Substitutions in a minibinder directed at a Salinivibrio DUF3293 protein

The target is a DUF3293 domain-containing protein from Salinivibrio, possibly a single domain of it.

Target sequence: MCDPDNQQELWKTYQSIAFHAPQAPDAEAFAILTAFNPRSQPLSEKENQSRNAQLESAMTQQGIRYWPMNGGAPDGSWYEPGFAVAVDKHEAMLLAQQWQQNAIYWVENDSLWLLPVLMDAFTPQSLNVRFSSLFTAATR

Starting minibinder sequence: SEAETRRFLREQAANLREAEALFEQVRALADEATIRLFREKVRASADWLRDKGAGAPRWQRARFRWGLSVLIGEEEEELRALRQ

The two are predicted to dock like this:
């Protein structure tokens, strides 16, 4: 199996997404990203949690507005913890590069986009869907 | 399917053996910080494949396949730099 086929499979997989958090982010534009599994390389649960804690601390120290945001399978079978982050798109891309993420989600005026970060074979892609249609408010 | 799962596990076990072999070459030449970094990545990949690989949904398998290929590339680049 060659790398281009695996890259296409992963990119397609990223397009099947849903989100949940206690409440929708209070911003009209934001990125959704995580510090989990840099470059898609597995880390222990403890290390992944430590990386998210470090990302959160960095955002707090920089005065960045952010909210918890889980991303995962539309059927609810799994999710990864992450953040919605209210920075401009270029800042979001830099942050994603710093935390070695393959791609991130971008939301602007409720439009959902998939942005490649380390996946340089791809370009920004509208998912042709509203973020709000993929978001579930979880009371807990 | 079970056949797809067995194929995935066999393919990634082979890739993991490649990553482990490259790591031994890195360990022979690199400084302690670099060794620690690659050891952790290889160990985490091995642990994931052993513990989660058989039950992982398709997207996690695609992600693992990508991540392990990147790790192999990182080790190859490190060795290239170390041997100059």
């Amino acid at each position: 199996m060659c790398d281009p086929d695996n890259q296409q499979e992963l990119w397609k997989t990223y397009q099947s997404i849903a989100f949940h958090a206690p409440q929708a982010p209070d911003a009209e534009a934001f990125a959704i990203l995580t510090a989990f599994n840099p470059r898609s390389q597995p880390l222990s649960e403890k290390e992944n949690q430590s990386r998210n804690a470090q990302l959160e601390s960095a955002m707090t120290q920089q005065g960045i507005r952010y909210w918890p945001m889980n991303g995962g399978a539309p059927d609810g079978s799994w999710y990864e913890p992450g953040f919605a982050v209210a920075v401009d798109k270029h800042e979001a891309m830099l942050l994603a590069q710093q935390w070695q993420q393959n791609a991130i989600y971008w939301v602007e005026n409720d439009s959902l986009w998939l942005l490649p970060v380390l996946m340089d074979a791809f370009t920004p892609q509208s998912l042709n869907v509203r973020f709000s249609s993929l978001f579930t408010a979880a009371t807990r | 399917s079970e056949a797809e799962t067995r194929r995935f596990l066999r393919e990634q076990a082979a890739n993991l053996r490649e990553a482990e072999a490259l790591f031994e070459q890195v360990r022979a030449l690199a400084d302690e910080a670099t060794i620690r970094l690659f050891r952790e990545k290889v160990r985490a990949s091995a642990d994931w494949l052993r513990d989660k690989g058989a039950g992982a949904p398709r997207w996690q398998r695609a992600r693992f396949r990508w991540g392990l290929s990147v790790l192999i590339g990182e080790e190859e680049e490190e060795l290239r730099a170390l041997r100059q």

All structures here are predictions, and every binding outcome is inferred from them rather than measured.

The first mutant carries A44N in binder helix 2, where Ala44 rests against Pro42 in a target loop. Its complex with the target is predicted to be much tighter than that of the starting design, and it becomes the incumbent. Asn44 only grazes target Pro42 and Leu43, and some contacts elsewhere disappear, including a hydrogen bond from binder Arg65 to target Asn6. The contacts do not explain the gain.

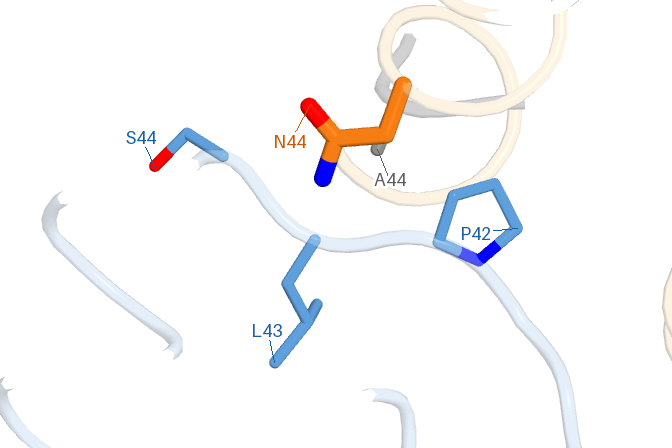
A44N is shown with the old side chain in gray, the new one in orange, and target Pro42, Leu43 and Ser44 in blue. The close-ups each come from a single predicted structure, whose polar contacts are dashed; only those that persist from model to model count as bonds in the text.

In binder helix 3, A62K replaces an alanine that lies against Glu9 of a target helix. Given this substitution, the binder is expected to bind far worse, so Ala62 stays. The mutant cannot be placed reliably on the target. Although lysine could in principle pair with glutamate, there may be too little room between the helices.

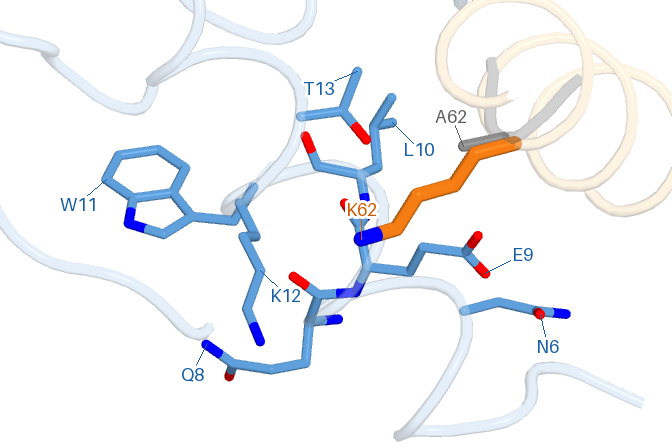
A62K is overlaid on the earlier pose, near target Glu9, Leu10 and Thr13.

E40H changes a helix 2 glutamate that has no stable target contact but lies near target Glu47 in the starting design. Carrying it, the binder is predicted to attach more firmly, and E40H/A44N becomes the incumbent. His40 leans against Glu47 and hydrogen-bonds to it, probably replacing repulsion between two acids with a favorable polar pairing.

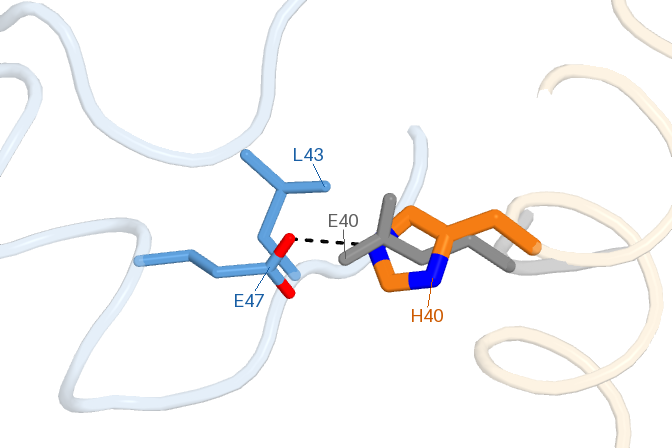
E40H is shown with target Leu43 and Glu47.

K41L alters the neighboring binder residue, a lysine that hydrogen-bonds to target Gln41. The mutant shows greatly reduced predicted binding and is set aside. Leu41 still touches the glutamine but cannot hydrogen-bond to it. Binder Glu74 also loses its bond to that glutamine, and binder Val70 parts from target Arg39, suggesting that the lysine helps organize a wider polar network.

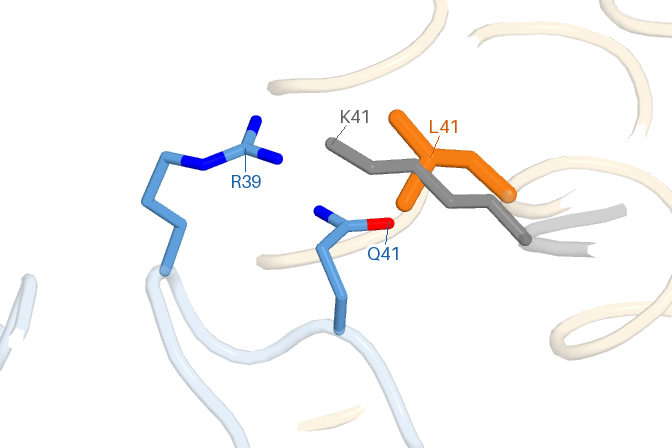
K41L is shown with target Arg39 and Gln41.

N44L replaces the binder asparagine that now skims target Pro42, Leu43 and Glu47. The modelled complex is looser than the incumbent's, and Asn44 is retained. Leu44 sits more fully against Pro42 and Leu43, but the backbone hydrogen bond from binder Gly67 to target Gln41 is lost. The added nonpolar contact may come at the cost of how the loop is seated.

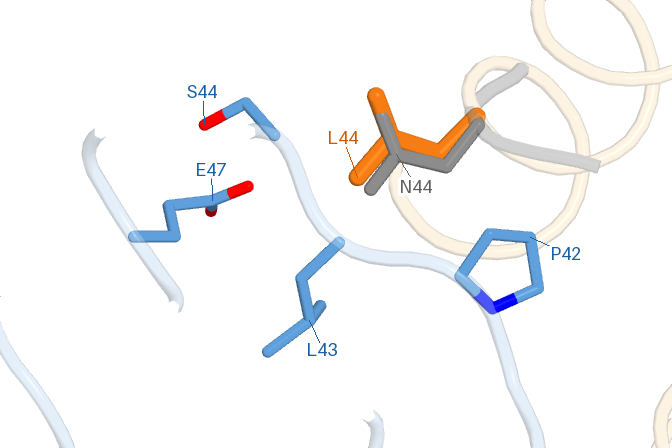
N44L is shown with target Pro42, Leu43, Ser44 and Glu47.

F64W exchanges one aromatic residue for another in helix 3, where binder Phe64 contacts target Pro42. With tryptophan here, the binder is expected to bind much worse, and Phe64 is kept. No dependable bound arrangement emerges. The larger indole plausibly fails to fit beside a proline that also contacts binder Trp48.

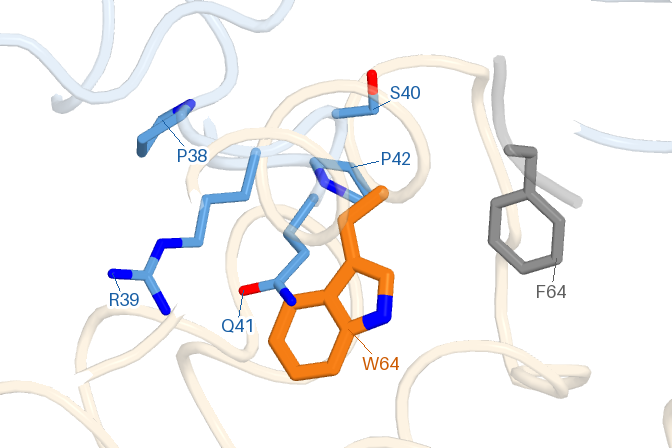
F64W is overlaid on the earlier pose, near target Ser40, Gln41 and Pro42.

E74Y replaces a helix 3 glutamate that lies along target Arg39, forms a salt bridge with it and hydrogen-bonds to target Gln41. Carrying tyrosine, the binder is predicted to attach far less firmly, so the incumbent stands. The mutant's position on the target is uncertain. A bulky neutral ring presumably cannot stand in for a carboxylate that serves both polar partners.

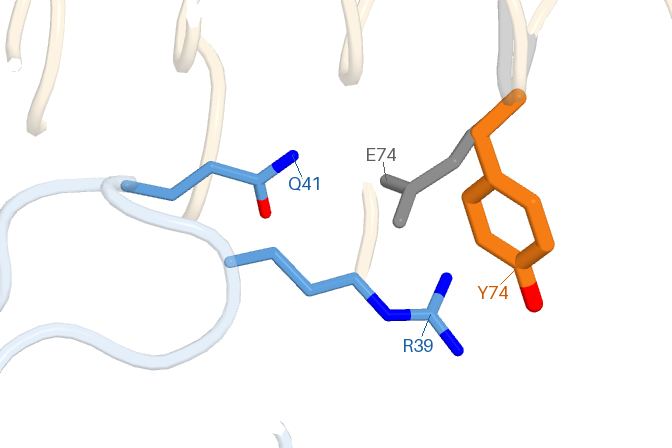
E74Y is overlaid on the earlier pose, near target Arg39 and Gln41.

G67Q adds a side chain to helix 3 at binder Gly67, whose backbone hydrogen-bonds to target Gln41. The mutant shows sharply reduced computed binding and is dropped. It adopts no well-defined pose, so the cause is uncertain, but glycine may allow the target loop to approach more closely than glutamine can.

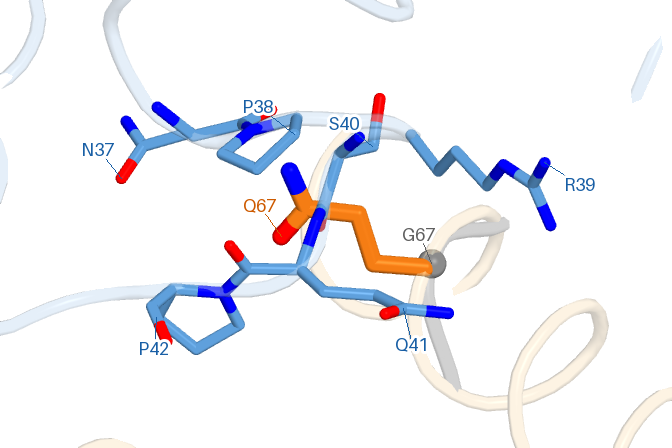
G67Q is overlaid on the earlier pose, beside the target loop from Asn37 to Pro42.

R58F acts at the start of helix 3, where binder Arg58 makes only glancing contact with target Glu9. The predicted complex is about as tight as the incumbent's, and Arg58 remains. Phe58 settles against Glu9, but an aromatic ring beside an acidic side chain probably offers little benefit.

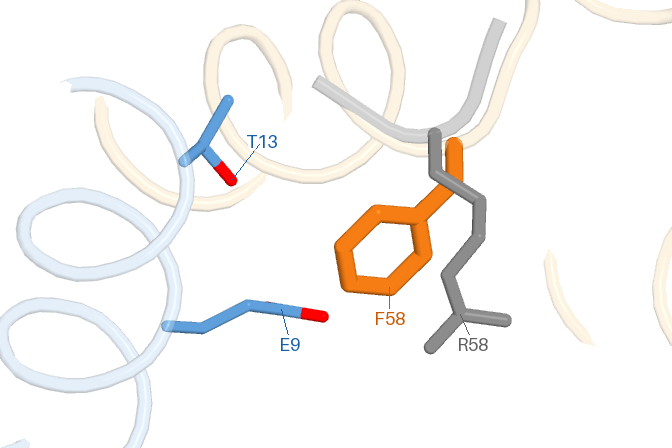
R58F is shown with target Glu9 and Thr13.

R63Q replaces a helix 3 arginine that contacts target Leu10 and Ser40 and forms a salt bridge with target Glu80. Given glutamine, the binder is expected to bind better, making E40H/A44N/R63Q the incumbent. Gln63 keeps only the Leu10 contact, so the contacts alone do not account for the improvement. One possibility is that the salt bridge did not repay the cost of removing water from a charged group.

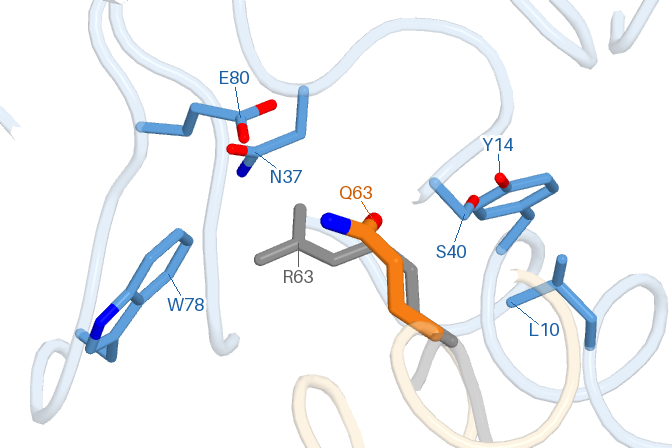
R63Q is shown with target Leu10, Ser40 and Glu80.

V70F enlarges a helix 3 valine that sits against target Cys2 and Arg39. Carrying it, the binder is predicted to hold the target much less firmly, and Val70 stays. Phe70 maintains contact with Arg39 but loses Cys2, which suggests that a compact branched side chain fits this space better than a ring.

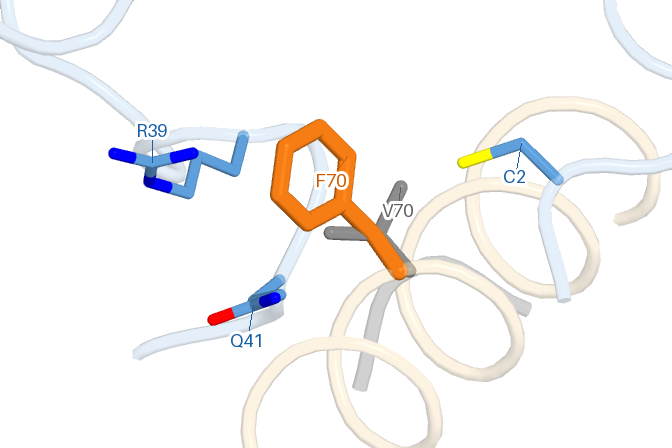
V70F is shown with target Cys2, Arg39 and Gln41.

W66S removes a helix 3 indole that touches target Cys2, Asn6, Gln7 and Leu10 and hydrogen-bonds to target Asn102. The mutant shows essentially unchanged predicted binding and is not adopted. Ser66 hydrogen-bonds to Gln7, while target Gln41 gains packing with binder Lys41 and loses its bond to the binder Gly67 backbone. The new contacts may offset the losses, or tryptophan may contribute less than its size implies.

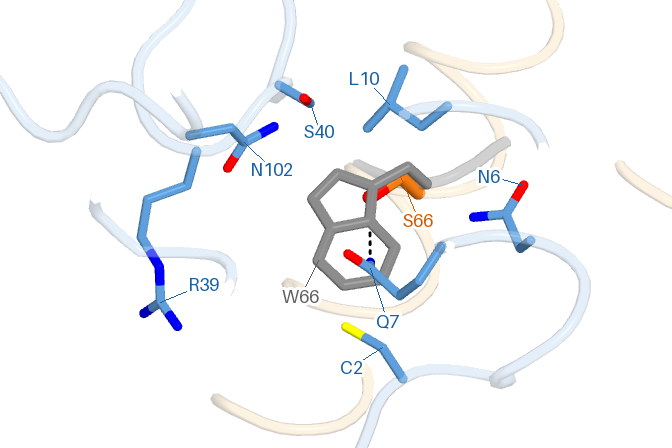
W66S is shown with target Cys2, Asn6, Gln7, Leu10 and Asn102.

H40L replaces the helix 2 histidine that hydrogen-bonds to target Glu47. The resulting complex is computed to be looser than the incumbent's, so His40 is kept. Leu40 merely brushes the glutamate. Since leucine also lacks a negative charge, histidine's advantage probably involves its hydrogen bond as well as relief of repulsion.

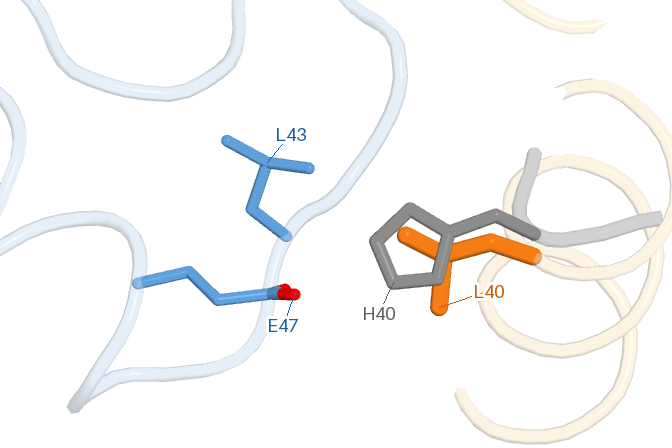
H40L is shown with target Leu43 and Glu47.

N44F puts an aromatic ring where binder Asn44 lightly meets target Pro42, Leu43 and Glu47. With this substitution, the binder is expected to bind far worse, and the incumbent is unchanged. No reliable complex is obtained, possibly because the ring crowds the loop. Taken with alanine and leucine, the result points to a preference for a modestly sized polar residue.

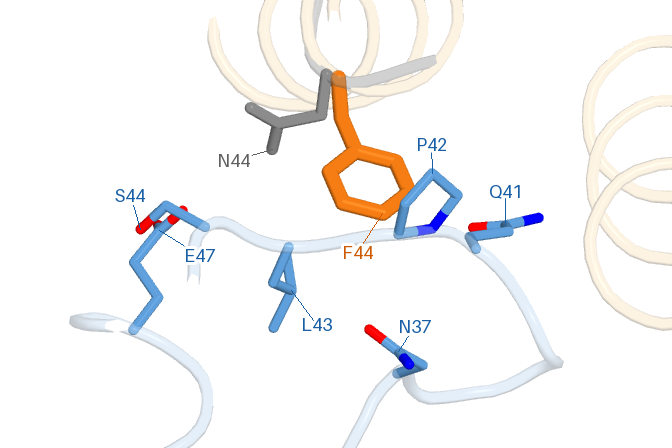
N44F is overlaid on the earlier pose, near target Pro42, Leu43 and Glu47.

R65Y changes a helix 3 arginine that rests on target Asn6 and forms a salt bridge with target Glu9. Carrying tyrosine, the binder is predicted to attach much less firmly, so Arg65 remains. The new contacts cannot be assigned with confidence. Loss of a flexible, positively charged partner for Glu9 is a plausible cause.

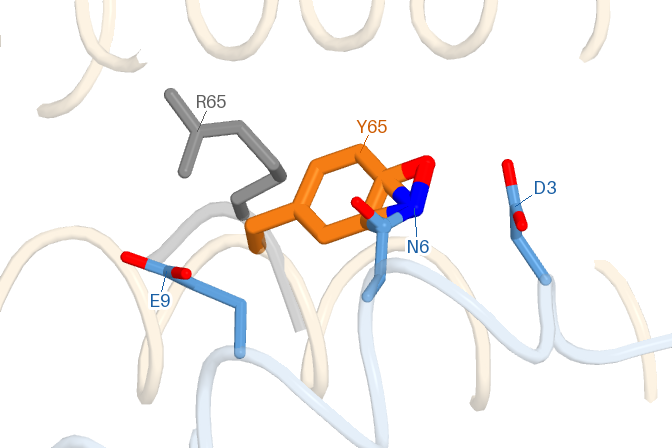
R65Y is shown with target Asp3, Asn6 and Glu9.

W66Y replaces the binder tryptophan that spans target Cys2, Asn6, Gln7 and Leu10 and bonds to target Asn102. The mutant shows improved predicted binding, and E40H/A44N/R63Q/W66Y becomes the incumbent. Tyr66 preserves the packing and reaches target Met119, although the hydrogen bonds to Asn102 and between binder Gly67 and target Gln41 disappear. Elsewhere, binder Pro57 meets target Ser77, and binder Trp59 gains contact with target Ala73 and a hydrogen bond to the target Ser16 backbone. Because serine roughly matches tryptophan, bulk alone is an unlikely explanation, and tyrosine may instead let the helix seat better.

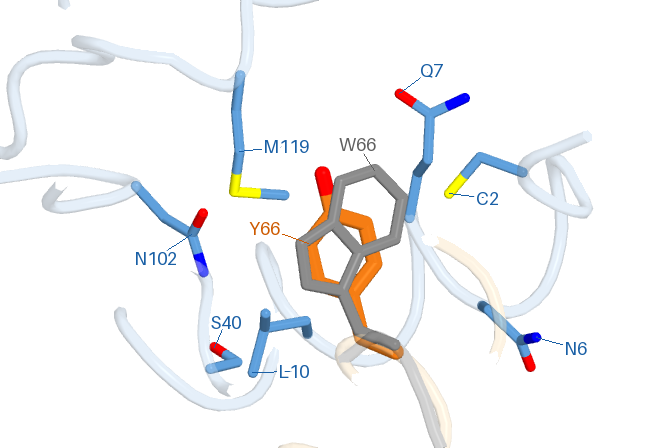
W66Y is shown with target Cys2, Asn6, Gln7, Leu10, Asn102 and Met119.

S45V alters a helix 2 serine that is only marginally in contact with target Pro42. The modelled complex is about as tight as the incumbent's, and Ser45 is retained. Val45 closes onto Pro42, binder Asn44 onto target Leu43, and binder Arg65 shifts its packing from target Asn6 to Glu9. With binder aromatic rings already against the proline, further coverage may add little.

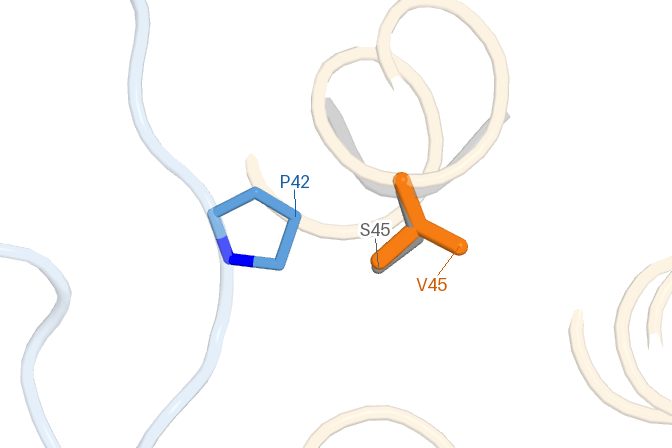
S45V is shown with target Pro42.

L71Q introduces an amide in helix 3, where binder Leu71 just reaches target Gln41. Given this substitution, the binder is expected to bind about as well as the incumbent, which stays in place. Gln71 is similarly peripheral, suggesting that neither side chain contributes much to the interface.

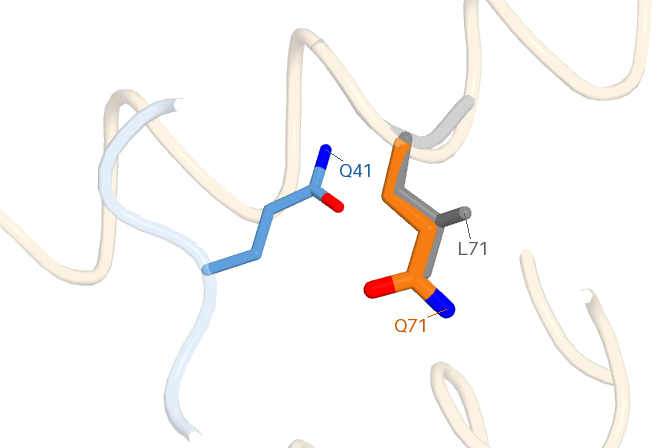
L71Q is shown with target Gln41.

The highest-ranked design in the series is E40H/A44N/R63Q/W66Y. It has a confidently modelled interface and is predicted to bind far better than the starting design.

Final sequence: SEAETRRFLREQAANLREAEALFEQVRALADEATIRLFRHKVRNSADWLRDKGAGAPRWQRAQFRYGLSVLIGEEEEELRALRQ

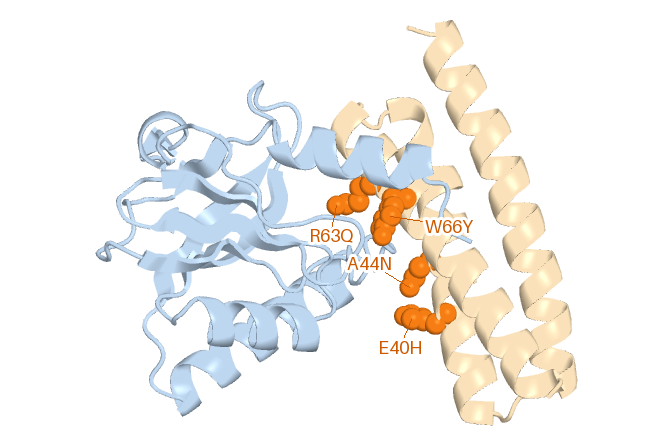
The final complex is shown with the target in pale blue, the binder in pale orange and the side chains of E40H/A44N/R63Q/W66Y as orange spheres.

The predictions favor a binder that meets the target's Arg39 to Glu47 segment with matched polar groups. On the binder, these are an acid at 74 for target Arg39 and Gln41, lysine at 41 for target Gln41, a hydrogen-bonding histidine at 40 for target Glu47, and asparagine at 44. Binder Trp48 and Phe64 cover target Pro42, while Gly67 and Val70 appear to provide the low profile that this loop needs.

Along the target's N-terminal helix, the favored binder residues are a small alanine at 62, neutral glutamine at 63, arginine at 65 to pair with target Glu9, and tyrosine at 66. Binder Trp59, which is not varied, lies against target Thr13, Tyr14, Ala73 and Trp78. The substitutions tried at binder positions 45, 58 and 71 make little predicted difference. The models argue against added bulk at 62, 64, 67 and 70, and against trading the polar side chains at 40, 41, 44, 65 and 74 for the leucine, phenylalanine or tyrosine tried there.